# Reading a minibinder interface on a DUF4431 protein

The surface we are looking at is mostly loops, with a little helix, and offers exposed backbone, small hydrophobic patches and several acidic side chains. It belongs to a DUF4431 domain-containing protein from Alphaproteobacteria, and an 80-residue minibinder covers it.

Here is the target: MVTKSIAGLVLAGALLSSSAYADDHGGLPDQSVLPSDVVKVSDVVPMMGEHWANPANLPLGPIYCVHEGKVVCIEYMMSQEDFMNGTSWTDLSGLTDLPSINHVDLTFEAEGHEGYEIPHYDLHIYFISPEDKKQIK

And here is the starting binder: MSIEVIETPRGDPVAVLTDDDGDRYLAAYRTRRGEPKIPRNSDLLEALRENIDSIDLSGLSPEDREFVELALDAYRELLA

Folding the sequences together gives this model.
């Protein structure tokens, strides 16, 4: 008895994968869901995209990283002085209804940067992989 | 288009610009004593290109107007 009938039914799944433009990293939030008081605060920064925030919440944040119309990360900025003084940050806003966290970066900016020009830490909560964030130019 | 000045929790001024389509931008901030800073935002710069000299500042306090005028001077340098 020959069992040859199986090979003919293999194709359908592979052909449909080419339409995976919907493969947008687990359904990242569209920037249109951001609150109306969140405004663009910078052009593209490598690995982050555009920064969007409510200016009244700066410098702490939340700051949203937007790439190609999607939210790819959330950032908070905390001064080195506050860390040294024992400040606690609790109940940080902006973290509801988000996709799964891929990874977190906590980075020290010894001389600060545009937008926060004192020594501070940047906490980035990414919803995309380290490989995907490196493609953001 | 219009511009307003708000304060952060630390008491630092920020300027927010609203264009004629209702889009809003962070236009200027100051987190240390000194001159206002302007963020790098090419969309805002393009929105200002044709309209920067027609923005009505009459609703601002004298202090806020000075802050905004210094920031607009910085944008004029970029647009020149």
């Amino acid at each position: 008895m020959v069992t040859k009938s199986i090979a003919g039914l293999v194709l359908a799944g592979a052909l449909l994968s080419s339409s995976a433009y919907a493969d947008d990293h687990g359904g990242l939030p569209d920037q249109s869901v951001l609150p109306s008081d969140v405004v663009k605060v910078s052009d593209v920064v490598p690995m982050m995209g555009e920064h969007w925030a409510n200016p009244a919440n700066l410098p702490l944040g939340p700051i949203y990283c937007v790439h190609e119309g999607k939210v790819v990360c959330i950032e908070y900025m905390m001064s080195q002085e506050d860390f040294m003084n024992g400040t606690s940050w609790t109940d940080l806003s902006g973290l509801t209804d988000l996709p799964s966290i891929n990874h977190v970066d906590l980075t020290f900016e010894a001389e600060g940067h545009e937008g926060y020009e004192i020594p501070h830490y940047d906490l980035h909560i990414y919803f995309i992989s380290p490989e995907d964030k490196k493609q953001i130019k | 288009m219009s511009i307003e000045v708000i304060e952060t929790p630390r008491g630092d001024p920020v300027a927010v610009l609203t264009d004629d389509d209702g889009d809003r931008y962070l236009a200027a901030y100051r987190t240390r004593r000194g001159e206002p800073k302007i963020p790098r935002n090419s969309d805002l710069l393009e929105a200002l290109r044709e309209n920067i000299d027609s923005i009505d500042l009459s609703g601002l306090s004298p202090e806020d107007r000075e802050f905004v005028e210094l920031a607009l001077d910085a944008y004029r340098e970029l647009l020149a």

Every structure and every effect on binding here is computed rather than measured.

## The strand edge and its neighbouring loops

We begin with P9W/P39R. Both binder prolines only graze the target, P9 at A56 and L58, P39 at V41 and E114. The variant ranks higher and becomes the running best. W9 makes a backbone hydrogen bond with target A56, and R39 packs against V41 and E114. Replacing proline frees a backbone NH, which may help, but we cannot credit either substitution alone.

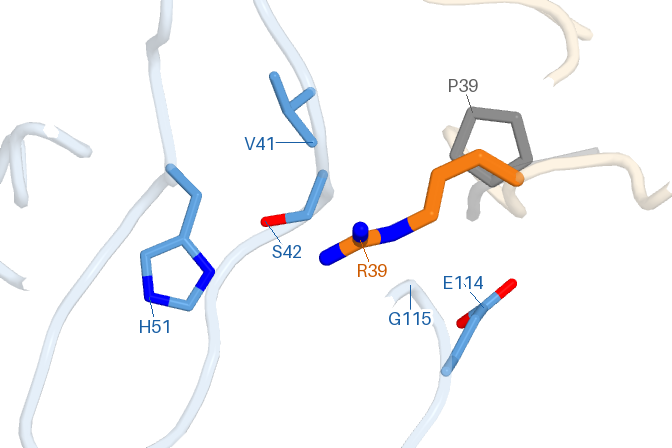
P39R, with the old side chain gray, the new one orange, and target residues including V41 and E114 blue. Dashes in these pictures mark polar contacts in a single prediction; a bond that most other predictions lack is treated as absent in the text.

Next comes V16H/R24L. Binder V16 rests on target P55, while R24 lies against V39 and pairs its backbone with K40. This variant ranks far lower, and no reliable binding pose emerges. A polar histidine may suit the P55 patch poorly, though we have no contacts to check.

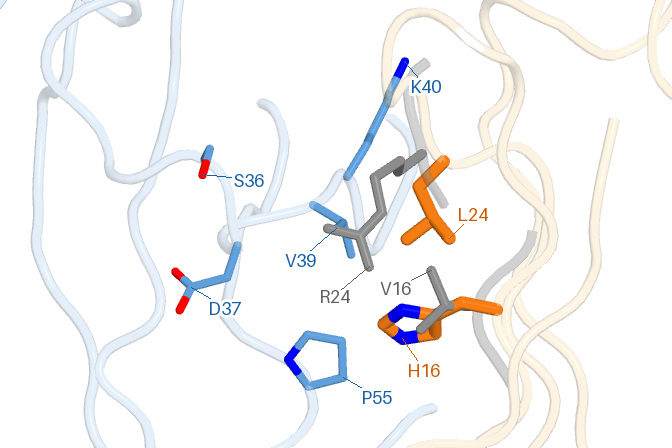
V16H/R24L laid onto the earlier design's pose, near target S36, V39, K40 and P55.

Now take N41I, at a loop asparagine that only brushes target residues K40 through D43. It is predicted to boost binding greatly, and we carry it forward. Isoleucine packs against target K40, V41 and S42, probably supplying a nonpolar fit that asparagine lacks.

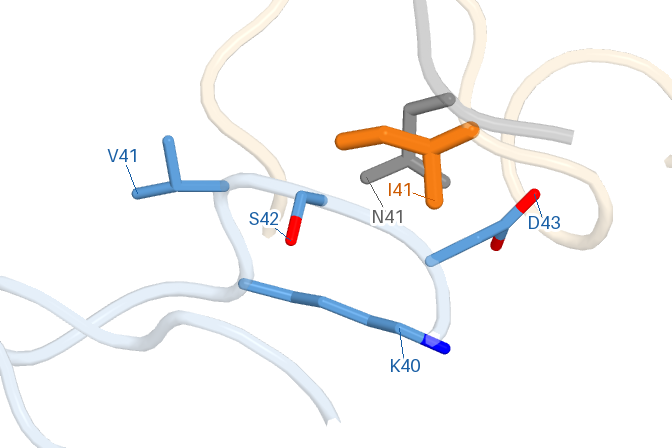
N41I beside target K40, V41, S42 and D43.

What about T8W? The threonine sits loosely beside target P55, A56 and L58. The variant ranks far lower. Tryptophan reaches L58 and P59, but binder W9 loses its backbone bond to A56, suggesting that the ring displaces the loop.

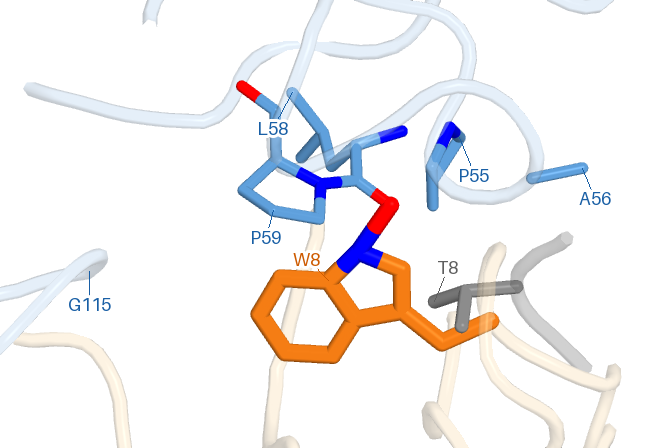
T8W near target P55, A56, L58 and P59.

Here is R24L alone. In the running best, this arginine contacts target V39 and K40 and also hydrogen-bonds to the S36 backbone. The substitution is predicted to diminish binding. Leucine keeps the V39 packing and K40 pairing, so the missing S36 bond is the likely cost.

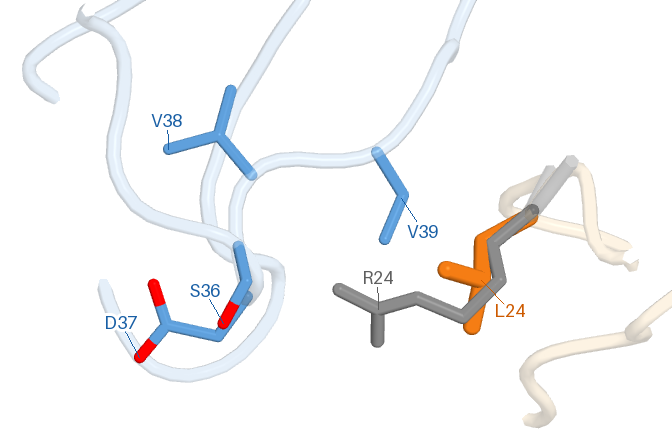
R24L alongside target S36, D37, V38 and V39.

R10Y/I41D replaces an arginine salt-bridged to target D82 and the isoleucine lying on K40, V41 and S42. The pair ranks far lower, and the binder cannot be placed with confidence. Charge at the packing site of position 41 is a plausible cause, although R10Y may contribute.

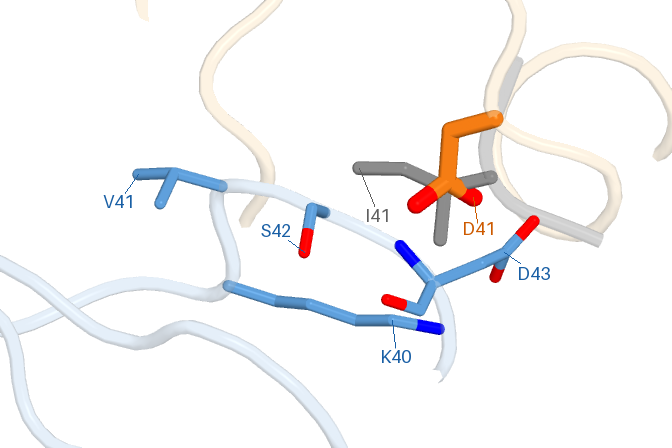
I41D with target K40, V41, S42 and D43.

## The contacts around target L58 and E117

T8D/W9S changes the loosely placed threonine and a tryptophan that bonds to target A56 and L58 and touches N57. It ranks higher, giving us a new running best. Serine keeps those contacts and adds backbone pairing with L58, while D8 stays peripheral and binder R10 loses its salt bridge. Perhaps the slimmer loop aligns better with the target backbone, but the two substitutions are not separated.

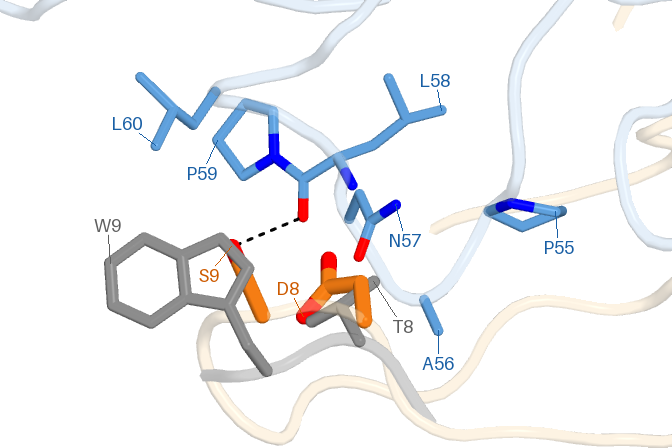
T8D/W9S along the target stretch from P55 to L60.

With D8W, we replace an aspartate that skims target P55, A56, L58 and P59. This is predicted to diminish binding sharply. Tryptophan gains packing on L58, yet binder S9 loses packing on N57, Y29 loses packing on E117, and R32 loses its salt bridge to E81. Bulk here seems to shift the wider interface.

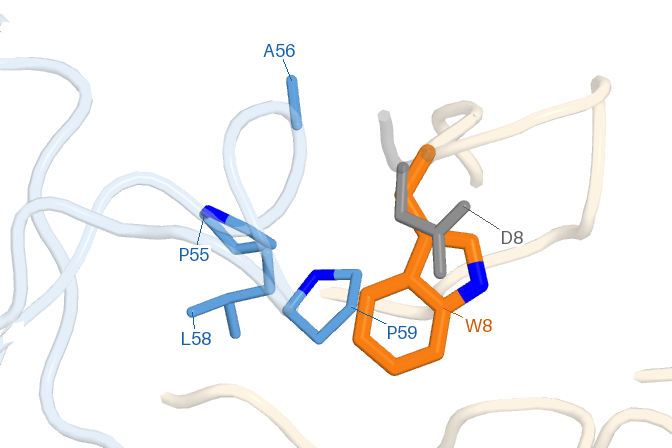
D8W beside target P55, A56, L58 and P59.

Now consider Y29L/R32F. Binder Y29 packs against and hydrogen-bonds to target G115 and E117, while R32 pairs with E81 and touches I118. The variant ranks lower. Leucine retains only G115 packing, and phenylalanine lies against Y116 and I118. Nonpolar contact apparently cannot replace the polar bonds to this acidic region.

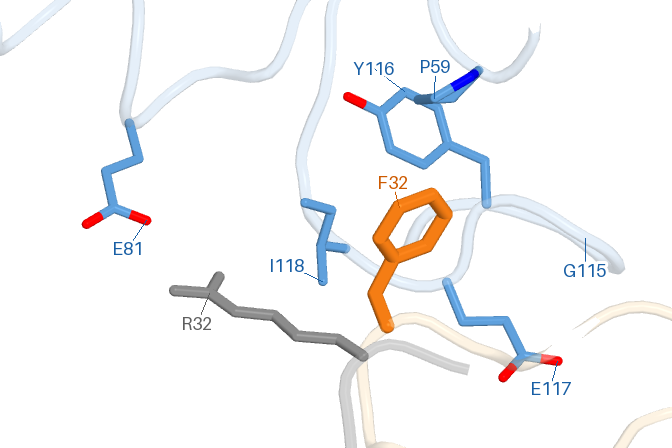
R32F among target residues including E81, Y116 and I118.

D8P/Y29M alters the same tyrosine together with the peripheral aspartate, and the result ranks far below the running best. Proline meets target A56, but binder S9 loses its hydrogen bonds to L58, and methionine hardly reaches G115. Either disruption could account for the drop.

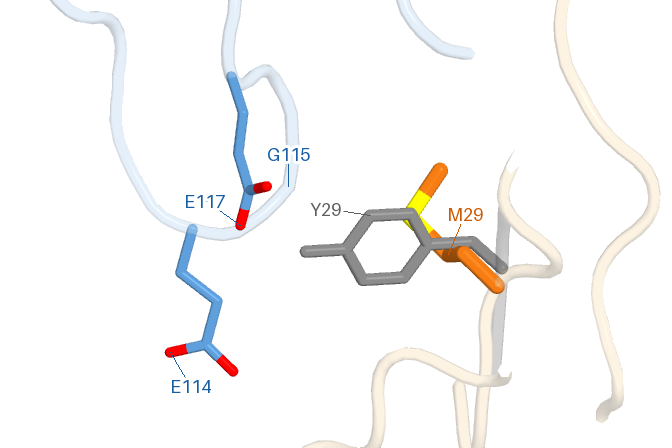
Y29M near target E114, G115 and E117.

## The patches around target V41 and P55

L26A shortens a leucine that packs against target V41 and P55 and pairs its backbone with K40. The ranking is essentially unchanged, so leucine stays. Alanine loses the packing but keeps the backbone bond, and binder R39 picks up contact with V41, which may compensate.

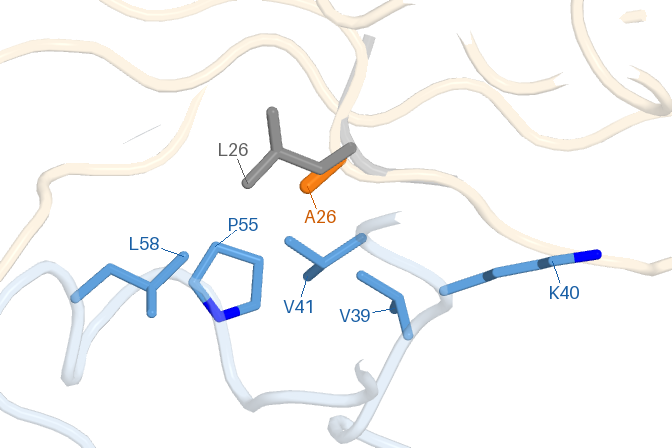
L26A with target residues including K40, V41 and P55.

In Y25I/R40N, the original tyrosine leans on target K40, and the arginine has only slight contact with D43 and E114. Together the substitutions are predicted to diminish binding. Neither new residue engages much, and binder I6 and L26 lose their packing on P55. Looser packing is the likely explanation.

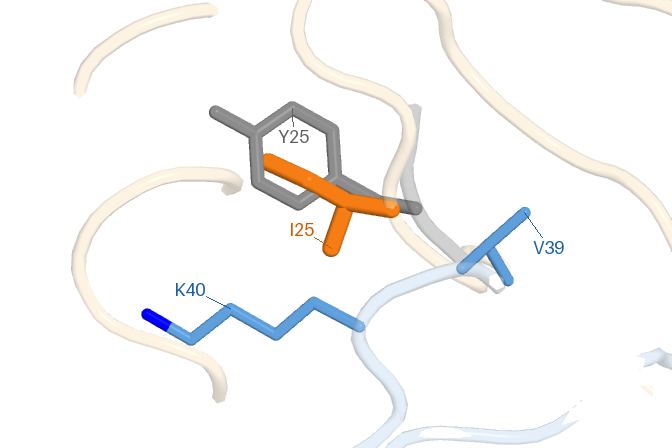
Y25I beside target V39 and K40.

S9M/I41R takes the serine bonded to target A56 and L58, and the isoleucine covering K40 through S42. It ranks far lower. Methionine preserves the backbone pairing but loses serine's additional bond to L58. Arginine trades contact with K40 for target D43, which loses a hydrogen bond from binder S42 and now lies near the binder's own D43. Lost bonds and charge repulsion may both matter.

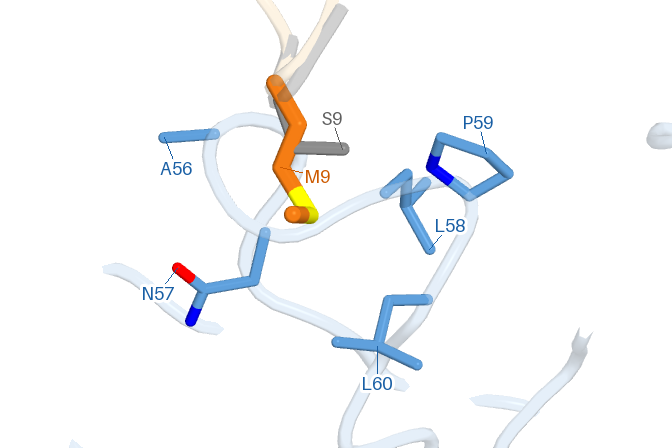
S9M along target A56, N57, L58, P59 and L60.

Then we have D8Y/R32H, changing the lightly engaged aspartate and the arginine that contacts target E81 and I118. The pair is predicted to diminish binding greatly. Tyrosine settles on A56 and L58, but binder S9 and R10 lose packing, and histidine finds no stable partner. Crowding and the lost salt bridge are both plausible causes.

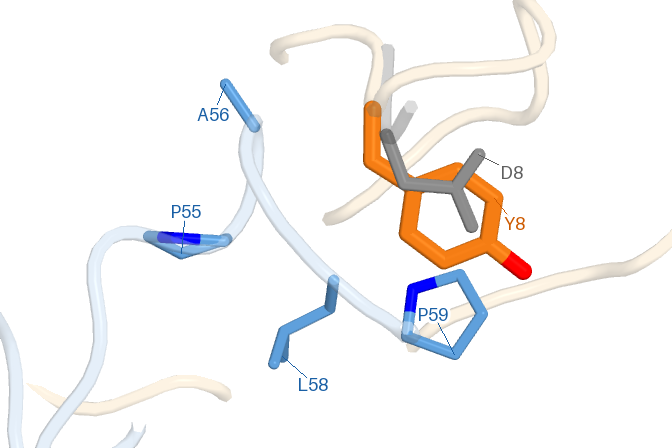
D8Y near target P55, A56, L58 and P59.

I41V trims the side chain resting on target K40, V41 and S42. It ranks about level with the running best, and we keep isoleucine. Valine covers the same residues, so a smaller branched hydrophobic group appears sufficient.

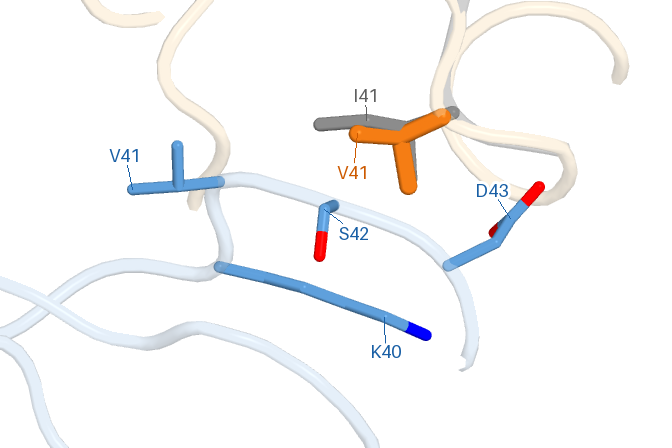
I41V beside target K40, V41, S42 and D43.

D8E/K37I changes residues with little direct contact, the aspartate near target L58 and a lysine near E117. The variant ranks far lower and has no dependable pose. The old contacts do not explain so large a drop.

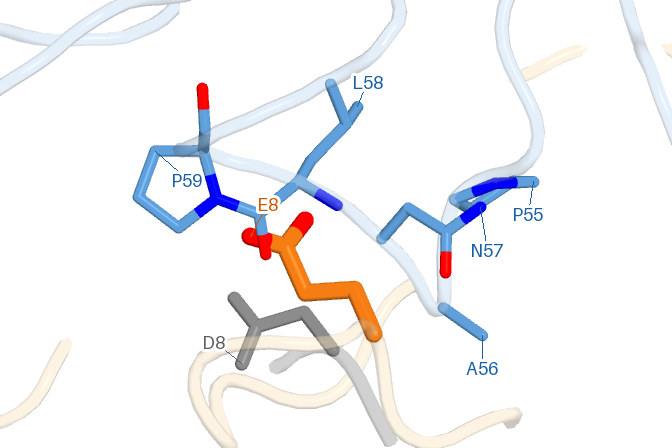
D8E laid onto the earlier design's pose, beside target P55 through P59.

## The whole interface

The best design overall carries T8D/P9S/P39R/N41I and ranks far higher than the start.

Here is its sequence: MSIEVIEDSRGDPVAVLTDDDGDRYLAAYRTRRGEPKIRRISDLLEALRENIDSIDLSGLSPEDREFVELALDAYRELLA

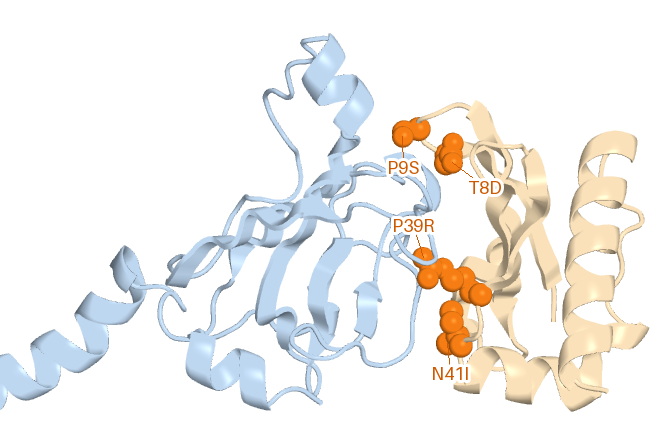
The final complex, with the target pale blue, the binder pale orange, and side chains that differ from the start as orange spheres.

So what does this target want? The predictions favor a branched hydrophobic residue, isoleucine or valine, at binder position 41, against target K40 through S42. Variants with a charge there rank far lower, though each carries another substitution.

They also favor backbone pairing, from binder position 9 to target A56 and L58, and from positions 24 and 26 to target K40. Serine at 9 with aspartate at 8 is the best combination tried, while position 26 tolerates alanine. Avoid tryptophan at 8; tyrosine, proline and glutamate are suspect too, although tested only in pairs.

Around these contacts, the predictions favor keeping binder R24 for the target's S36 backbone. With less certainty, because the evidence comes from paired substitutions, they favor binder Y25 against target K40, R39 against E114, Y29 bonded to G115 and E117, and R32 opposite E81. Above all, they argue against adding bulk at the expense of the hydrogen bonds and salt bridges that appear to hold the binder in position.